# Mutating a minibinder against a DUF736 protein

A histidine sat on a strand of the target, a DUF736 domain-containing protein from Sphingopyxis, offering a ring that could either lie against hydrophobic side chains or form hydrogen bonds. An 84-residue minibinder was modelled against the surrounding surface.

Target: MIIGTLTGSASHGFSGMIETVAYQAHITLESLPDFGGEDDPDWRILVGNPANEAEIGAGWNRTLAGHPYIEIMIDDPGLPAPLYAHLTQRLPDKRKYSIRWIRGDDGE

Starting binder: NNLSMVKVSLINEKGEEVEAEVKEVSKKGKKYLILLVLTNENGDEGLELFEARAKDEKEAIEIGEAIAKIVAKEAIAEVYSREQ

The two are predicted to dock like this:
């Protein structure tokens, strides 16, 4: 399920909208410094303007079969549970990314 | 491994073409990650990444093939509908 789109790049960061029935936010992905921890997030996810930004989640660079993508997690009080999604580059615009929701499934 | 990956190619009336390939399936517990690579007539690339339940890799590839048809149709509609 596509729940939004982002514009940007790995070198400049991303911004765009998440839009579900119950949750609508303009988010920004900001690159984090590489301190060498492999489990550390590569991105922080922010909502709000630069003067009053709130961190609502994190992102990790992933690779499958040589193709990069980003896994994100948003944990916001307005959500009934943490939201997980994949960010993948859209055809044809290299700067456009789809947000595809991942259904949580703890018991299976 | 032994399974062959399948490409799905669609061309619309305007000659616009999208090819979707099941590039990789990777087991993640009881689910599989299914990676599709999309290309158009100009060589631009896009990715689609899905999770699906499958009992084995063969079923995951079959699911990926079914998804490839849908995703190729959606990509043609999305890519070329912006002019409207």
């Amino acid at each position: 399920m596509i729940i939004g789109t982002l514009t940007g790049s790995a070198s400049h960061g991303f911004s765009g909208m998440i839009e579900t029935v119950a949750y609508q936010a303009h988010i920004t992905l900001e690159s984090l410094p590489d301190f060498g921890g492999e489990d550390d997030p590569d991105w922080r996810i922010l909502v709000g303007n630069p003067a009053n930004e709130a961190e609502i989640g994190a992102g990790w660079n992933r690779t499958l079969a040589g193709h990069p993508y980003i896994e994100i997690m948003i944990d916001d009080p307005g959500l009934p549970a943490p939201l997980y999604a994949h960010l993948t580059q859209r055809l044809p615009d290299k700067r456009k990314y789809s947000i595809r929701w991942i259904r949580g499934d703890d018991g299976e | 491994n032994n399974l062959s990956m399948v490409k799905v190619s669609l061309i619309n009336e305007k000659g616009e073409e999208v090819e979707a390939e099941v590039k990789e399936v990777s087991k993640k517990g009881k689910k599989y990650l299914i990676l599709l690579v999309l290309t158009n007539e100009n060589g631009d690339e896009g990715l689609e990444l899905f999770e699906a339940r499958a009992k084995d890799e063969k079923e995951a590839i079959e699911i990926g093939e079914a998804i490839a048809k849908i995703v190729a149709k959606e990509a043609i509609a999305e890519v070329y509908s912006r002019e409207q």

All structures and binding changes here were computed from predicted interfaces, and none was measured. Each variant mutated the best design so far and was compared with it.

## Histidine in place of Glu24

Binder Glu24, on strand 2, rested against target Leu64 and Ala65. Histidine was predicted to bind worse. It kept both contacts, but binder Val37 lost target His67, so the ring may have disturbed nearby packing.

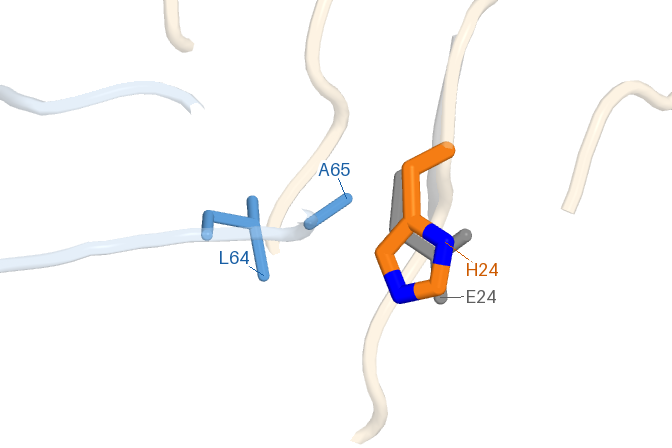
Histidine in place of Glu24 beside Leu64 and Ala65, with the old side chain gray, the new one orange and target residues blue. Dashes in these pictures mark polar contacts in a single prediction; a bond that most other predictions lack is treated as absent in the text.

## Valine in place of Ala20

Ala20, also on the binder's strand 2, had no stable target contact. Valine improved predicted binding and was carried forward. It made no stable contact either, but binder Leu33 now reached target Leu64. Valine favors strands and may have steadied the sheet.

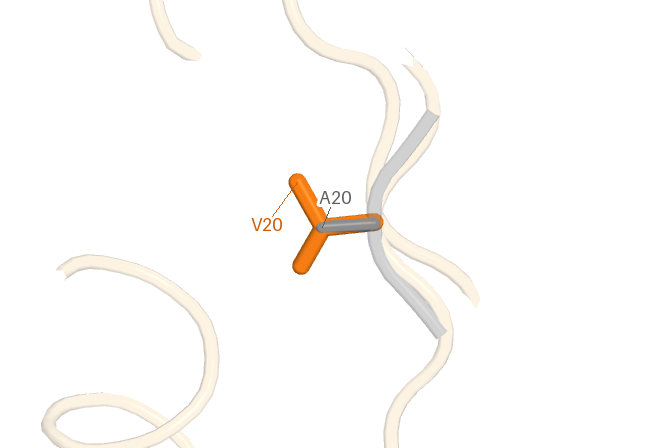
Valine in place of Ala20, with no target residue near enough to draw.

## Isoleucine in place of Leu49

Binder Leu49, on strand 4, lay against target Tyr69 and His86. Predicted binding fell with isoleucine. It kept both partners and added target Thr88, so the contacts did not explain the loss.

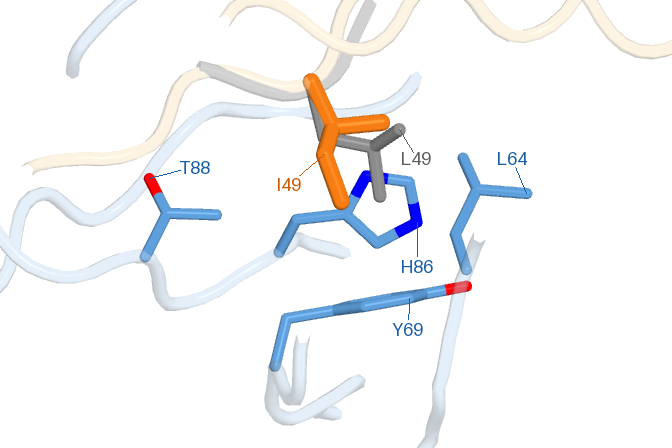
Isoleucine in place of Leu49, near target Leu64, Tyr69, His86 and Thr88.

## Methionine in place of Leu10

Leu10, on the binder's strand 1, made no lasting target contact. Methionine was predicted to bind far worse. It also stayed clear, while binder Lys31 lost a hydrogen bond to the target's Arg103 backbone and binder Asn40 left target Leu91. The effect was presumably indirect.

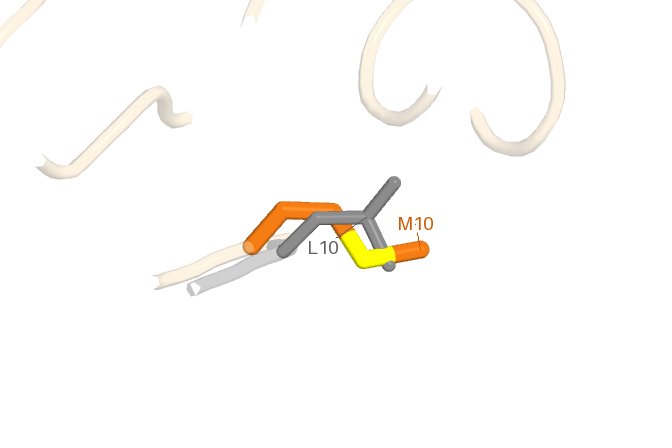
Methionine in place of Leu10, with no target residue within drawing range.

## Methionine in place of Val18

Binder Val18, on strand 2, touched target Leu91. Methionine brought a large predicted loss. It still reached Leu91, but binder Asn40 no longer did, perhaps crowded out by the longer chain.

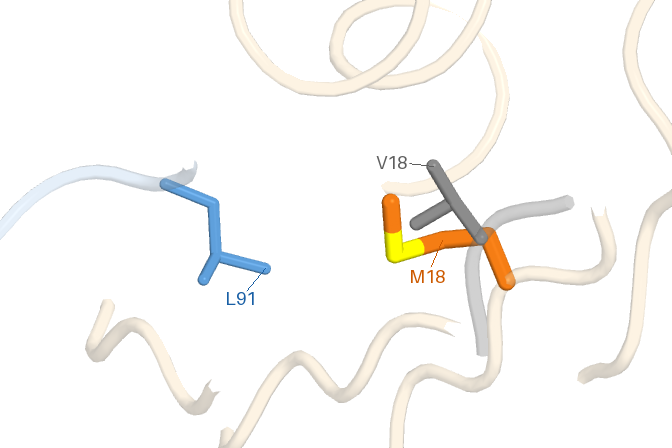
Methionine in place of Val18, beside target Leu91.

## Glycine, asparagine and serine in place of Glu45, Gly46 and Glu78

On the binder's strand 4, Glu45 and Gly46 grazed target Gln89, Arg90 and Leu91, and Glu45 also brushed His67. Binder Glu78 formed a salt bridge with Arg90. The variant was predicted to bind far worse and could not be placed reliably, leaving the responsible mutation unknown.

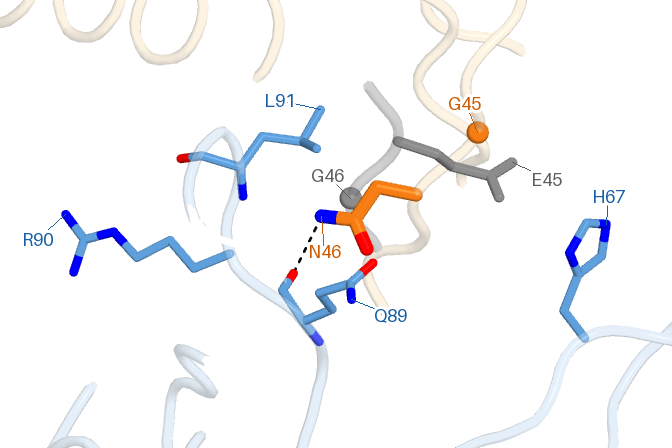
Glycine and asparagine in place of Glu45 and Gly46, near target His67, Gln89, Arg90 and Leu91.

## Alanine in place of Gly46

Here binder Gly46, skimming target Gln89 through Leu91, changed alone. Predicted binding dropped sharply, again without a trustworthy docked structure. Even a methyl group may have been too large, or the backbone may have needed glycine's flexibility.

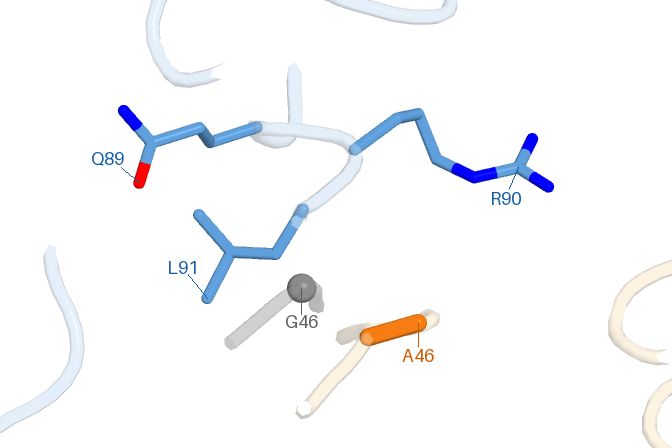
Alanine in place of Gly46, near target Gln89, Arg90 and Leu91.

## Glutamine in place of Leu47

Binder Leu47, on strand 4, nestled against target His67 and Thr88, while its backbone hydrogen-bonded to Thr88 and the Gln89 backbone. Glutamine was predicted to bind far worse. It added a hydrogen bond to the target's Pro68 backbone but lost the Gln89 bond, and binder Asn40 left target Leu91. A polar amide probably suited this spot poorly.

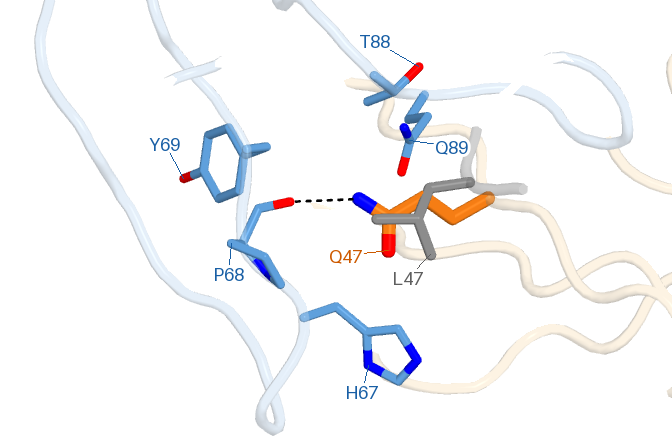
Glutamine in place of Leu47, among target His67, Pro68, Tyr69, Thr88 and Gln89.

## Valine, serine and glutamate in place of Leu33, Leu47 and Arg82

Binder Leu33 met target Leu64, Leu47 covered target His67 and Thr88, and Arg82 brushed target Pro92. The combination fared far worse in prediction. Serine kept the backbone bonds but lost the packing, valine only grazed Leu64, and glutamate had no stable partner. Lost hydrophobic contact was a plausible cause, though no mutation was isolated.

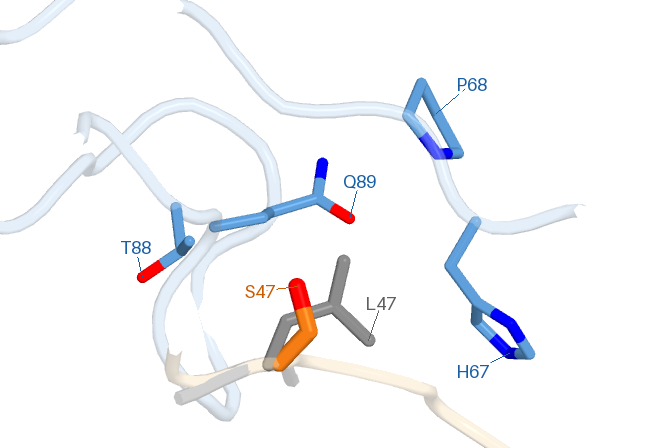
Serine in place of Leu47, near target His67, Pro68, Thr88 and Gln89.

## Tyrosine, valine and phenylalanine in place of Lys28, Asp44 and Glu45

The binder's loop residue Lys28 grazed target Glu71, Asp44 leaned on target Pro92, and Glu45 lay loosely by target His67 and Gln89 through Leu91. Predicted binding was far worse, with no dependable placement. Trading charged residues for hydrophobic ones may have upset the fold or the interface.

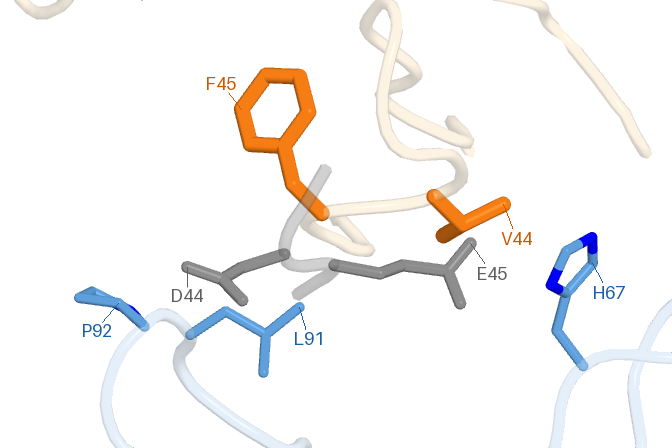
Valine and phenylalanine in place of Asp44 and Glu45, near target His67, Leu91 and Pro92.

## Aspartate, isoleucine and tyrosine in place of Glu45, Leu49 and Arg82

Binder Glu45 and Arg82 had only glancing contacts, while Leu49 touched target Tyr69 and His86. This variant was predicted to bind better and became the best design so far.

The binder shifted position. Asp45 hydrogen-bonded to target His67. Ile49 met target Leu64, Tyr69 and Thr88, and its backbone bonded to Arg100. Tyr82, on strand 5, covered target Leu64 and bonded to the Ala65 backbone. Binder strand 1 also engaged, with Ser9 at target Arg100 and Ile11 at target Ile2 and Arg90, while binder Glu24 lost its contacts. Isoleucine alone had lowered predicted binding, so the gain probably required at least one of its companions.

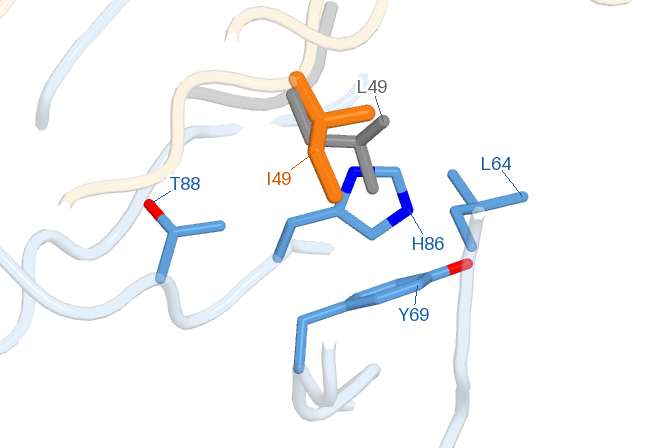
Isoleucine in place of Leu49, with target Leu64, Tyr69, His86 and Thr88.

## Histidine in place of Leu47

Binder Leu47 still sat against target His67 and Thr88. Histidine was predicted to bind far worse. It kept the backbone bonds and hydrogen-bonded to His67, but lost the Thr88 packing, and binder Tyr82 lost its bond to target Ala65. Again, a polar contact apparently could not replace leucine's fit.

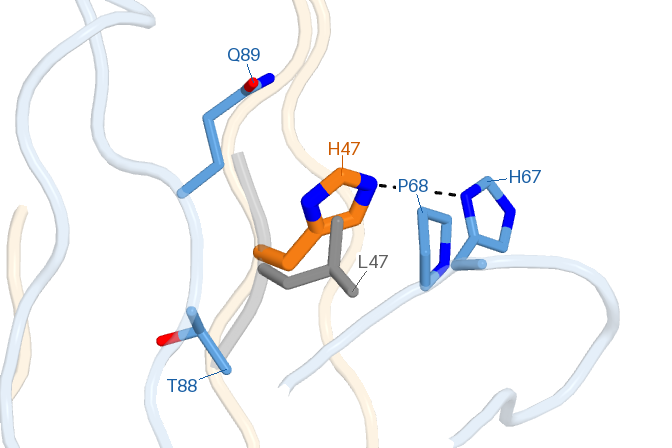
Histidine in place of Leu47, beside target His67, Pro68, Thr88 and Gln89.

## Phenylalanine, methionine and tryptophan in place of Lys31, Gly46 and Leu47

Binder Lys31 formed a salt bridge with target Asp105, while Gly46 and Leu47 lay along target Thr88 through Leu91. The predicted loss was large. Methionine reached target Leu91, Pro92 and Lys94, and tryptophan reached His67 and Pro68, but the salt bridge, position 47's backbone bonds and the new strand 1 contacts vanished as the binder moved. The added bulk may have pried the strands apart.

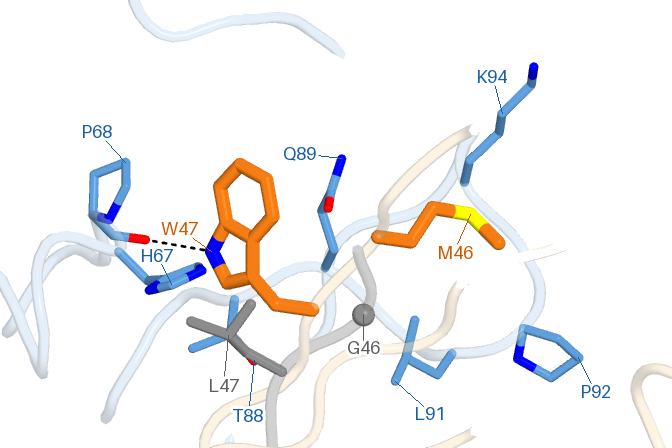
Methionine and tryptophan in place of Gly46 and Leu47, near target His67, Pro68, Thr88, Gln89, Leu91, Pro92 and Lys94.

## Methionine in place of Leu10

In the shifted arrangement, binder Leu10 lightly brushed target Ile2 and Arg100. This time methionine was predicted to bind better, and it was kept. Its contacts were equally faint and did not explain the reversal. The mutation's effect likely depended on how strand 1 sat.

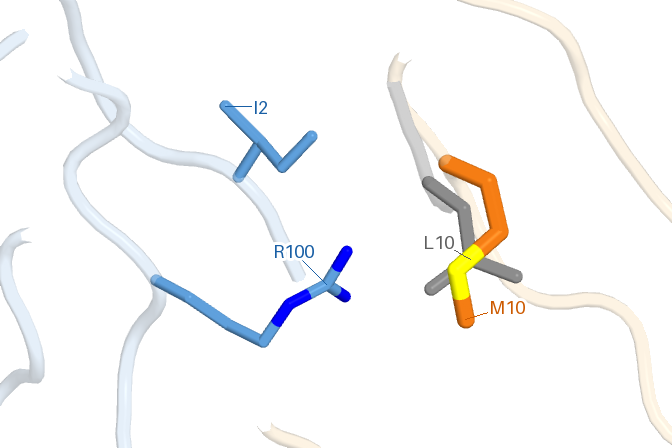
Methionine in place of Leu10, near target Ile2 and Arg100.

## Tryptophan in place of Val37

Binder Val37, on strand 3, touched target His67. Tryptophan made predicted binding far worse. It kept that contact and others appeared nearby, but binder Asp45 lost its bond to His67 and binder Asp44 its salt bridge with target Lys94. The large ring may have displaced these polar pairs.

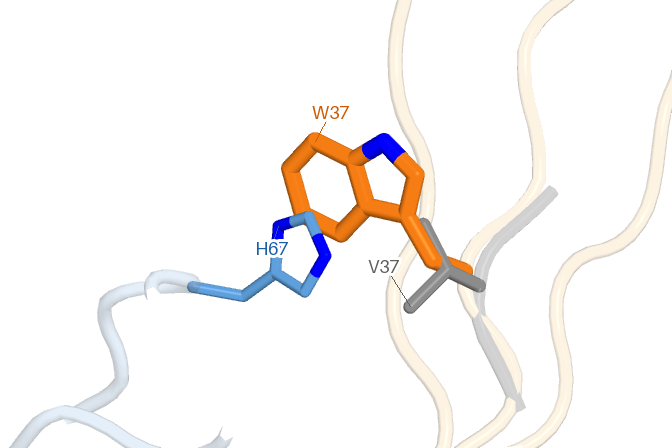
Tryptophan in place of Val37, against target His67.

## Phenylalanine in place of Leu35

Binder Leu35, also on strand 3, rested on target Leu64. Phenylalanine was predicted to bind worse. It added target Tyr69, but binder Leu47 left target His67 and binder Ile49 left Leu64, suggesting that the ring crowded its neighbors.

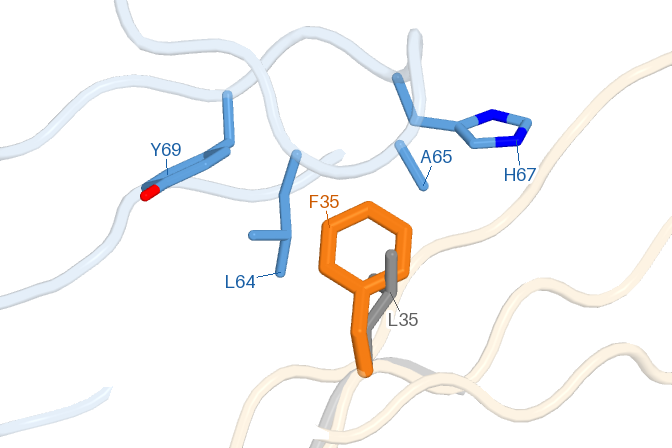
Phenylalanine in place of Leu35, near target Leu64, Ala65, His67 and Tyr69.

## Tryptophan in place of Ile11

Binder Ile11 lay against target Ile2 and Arg90. Predicted binding declined with tryptophan. It also reached target Ser98, but binder Glu17 left Ile2 and binder Asp45 lost its bond to target His67. The extra bulk probably nudged the binder out of position.

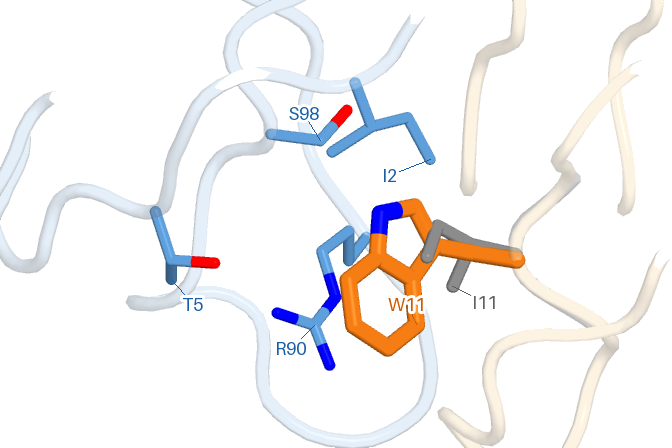
Tryptophan in place of Ile11, near target Ile2, Thr5, Arg90 and Ser98.

## What the predictions favored

The best design overall carried Met10, Val20, Asp45, Ile49 and Tyr82. It was predicted to bind far better than the start, with a confidently modelled interface.

Final binder: NNLSMVKVSMINEKGEEVEVEVKEVSKKGKKYLILLVLTNENGDDGLEIFEARAKDEKEAIEIGEAIAKIVAKEAIAEVYSYEQ

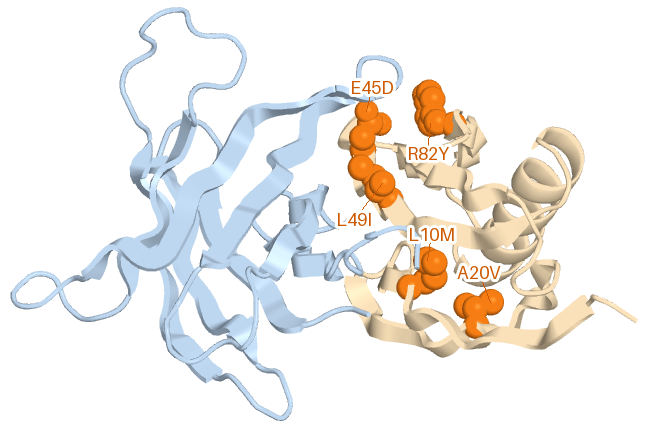
The final complex, with the target pale blue, the binder pale orange and mutated side chains as orange spheres.

Binder strand 4 carried the core of the interface. The predictions favored glycine at 46 and leucine at 47, against target His67 and Thr88, with backbone bonds to Thr88 and Gln89. Aliphatic side chains at binder positions 11, 35 and 37 suited target Ile2, Leu64 and His67 respectively. Asp45, Ile49 and Tyr82 were favored as a set, and Met10 only once they were present. Binder Lys31, Asp44 and Glu48 supplied complementary charges for target Asp105, Lys94 and Arg100, though none was tested alone.

The predictions argued against any side chain at binder position 46, polar residues at 47, and large aromatic rings at 11, 35 or 37, where added contacts came at the expense of existing ones.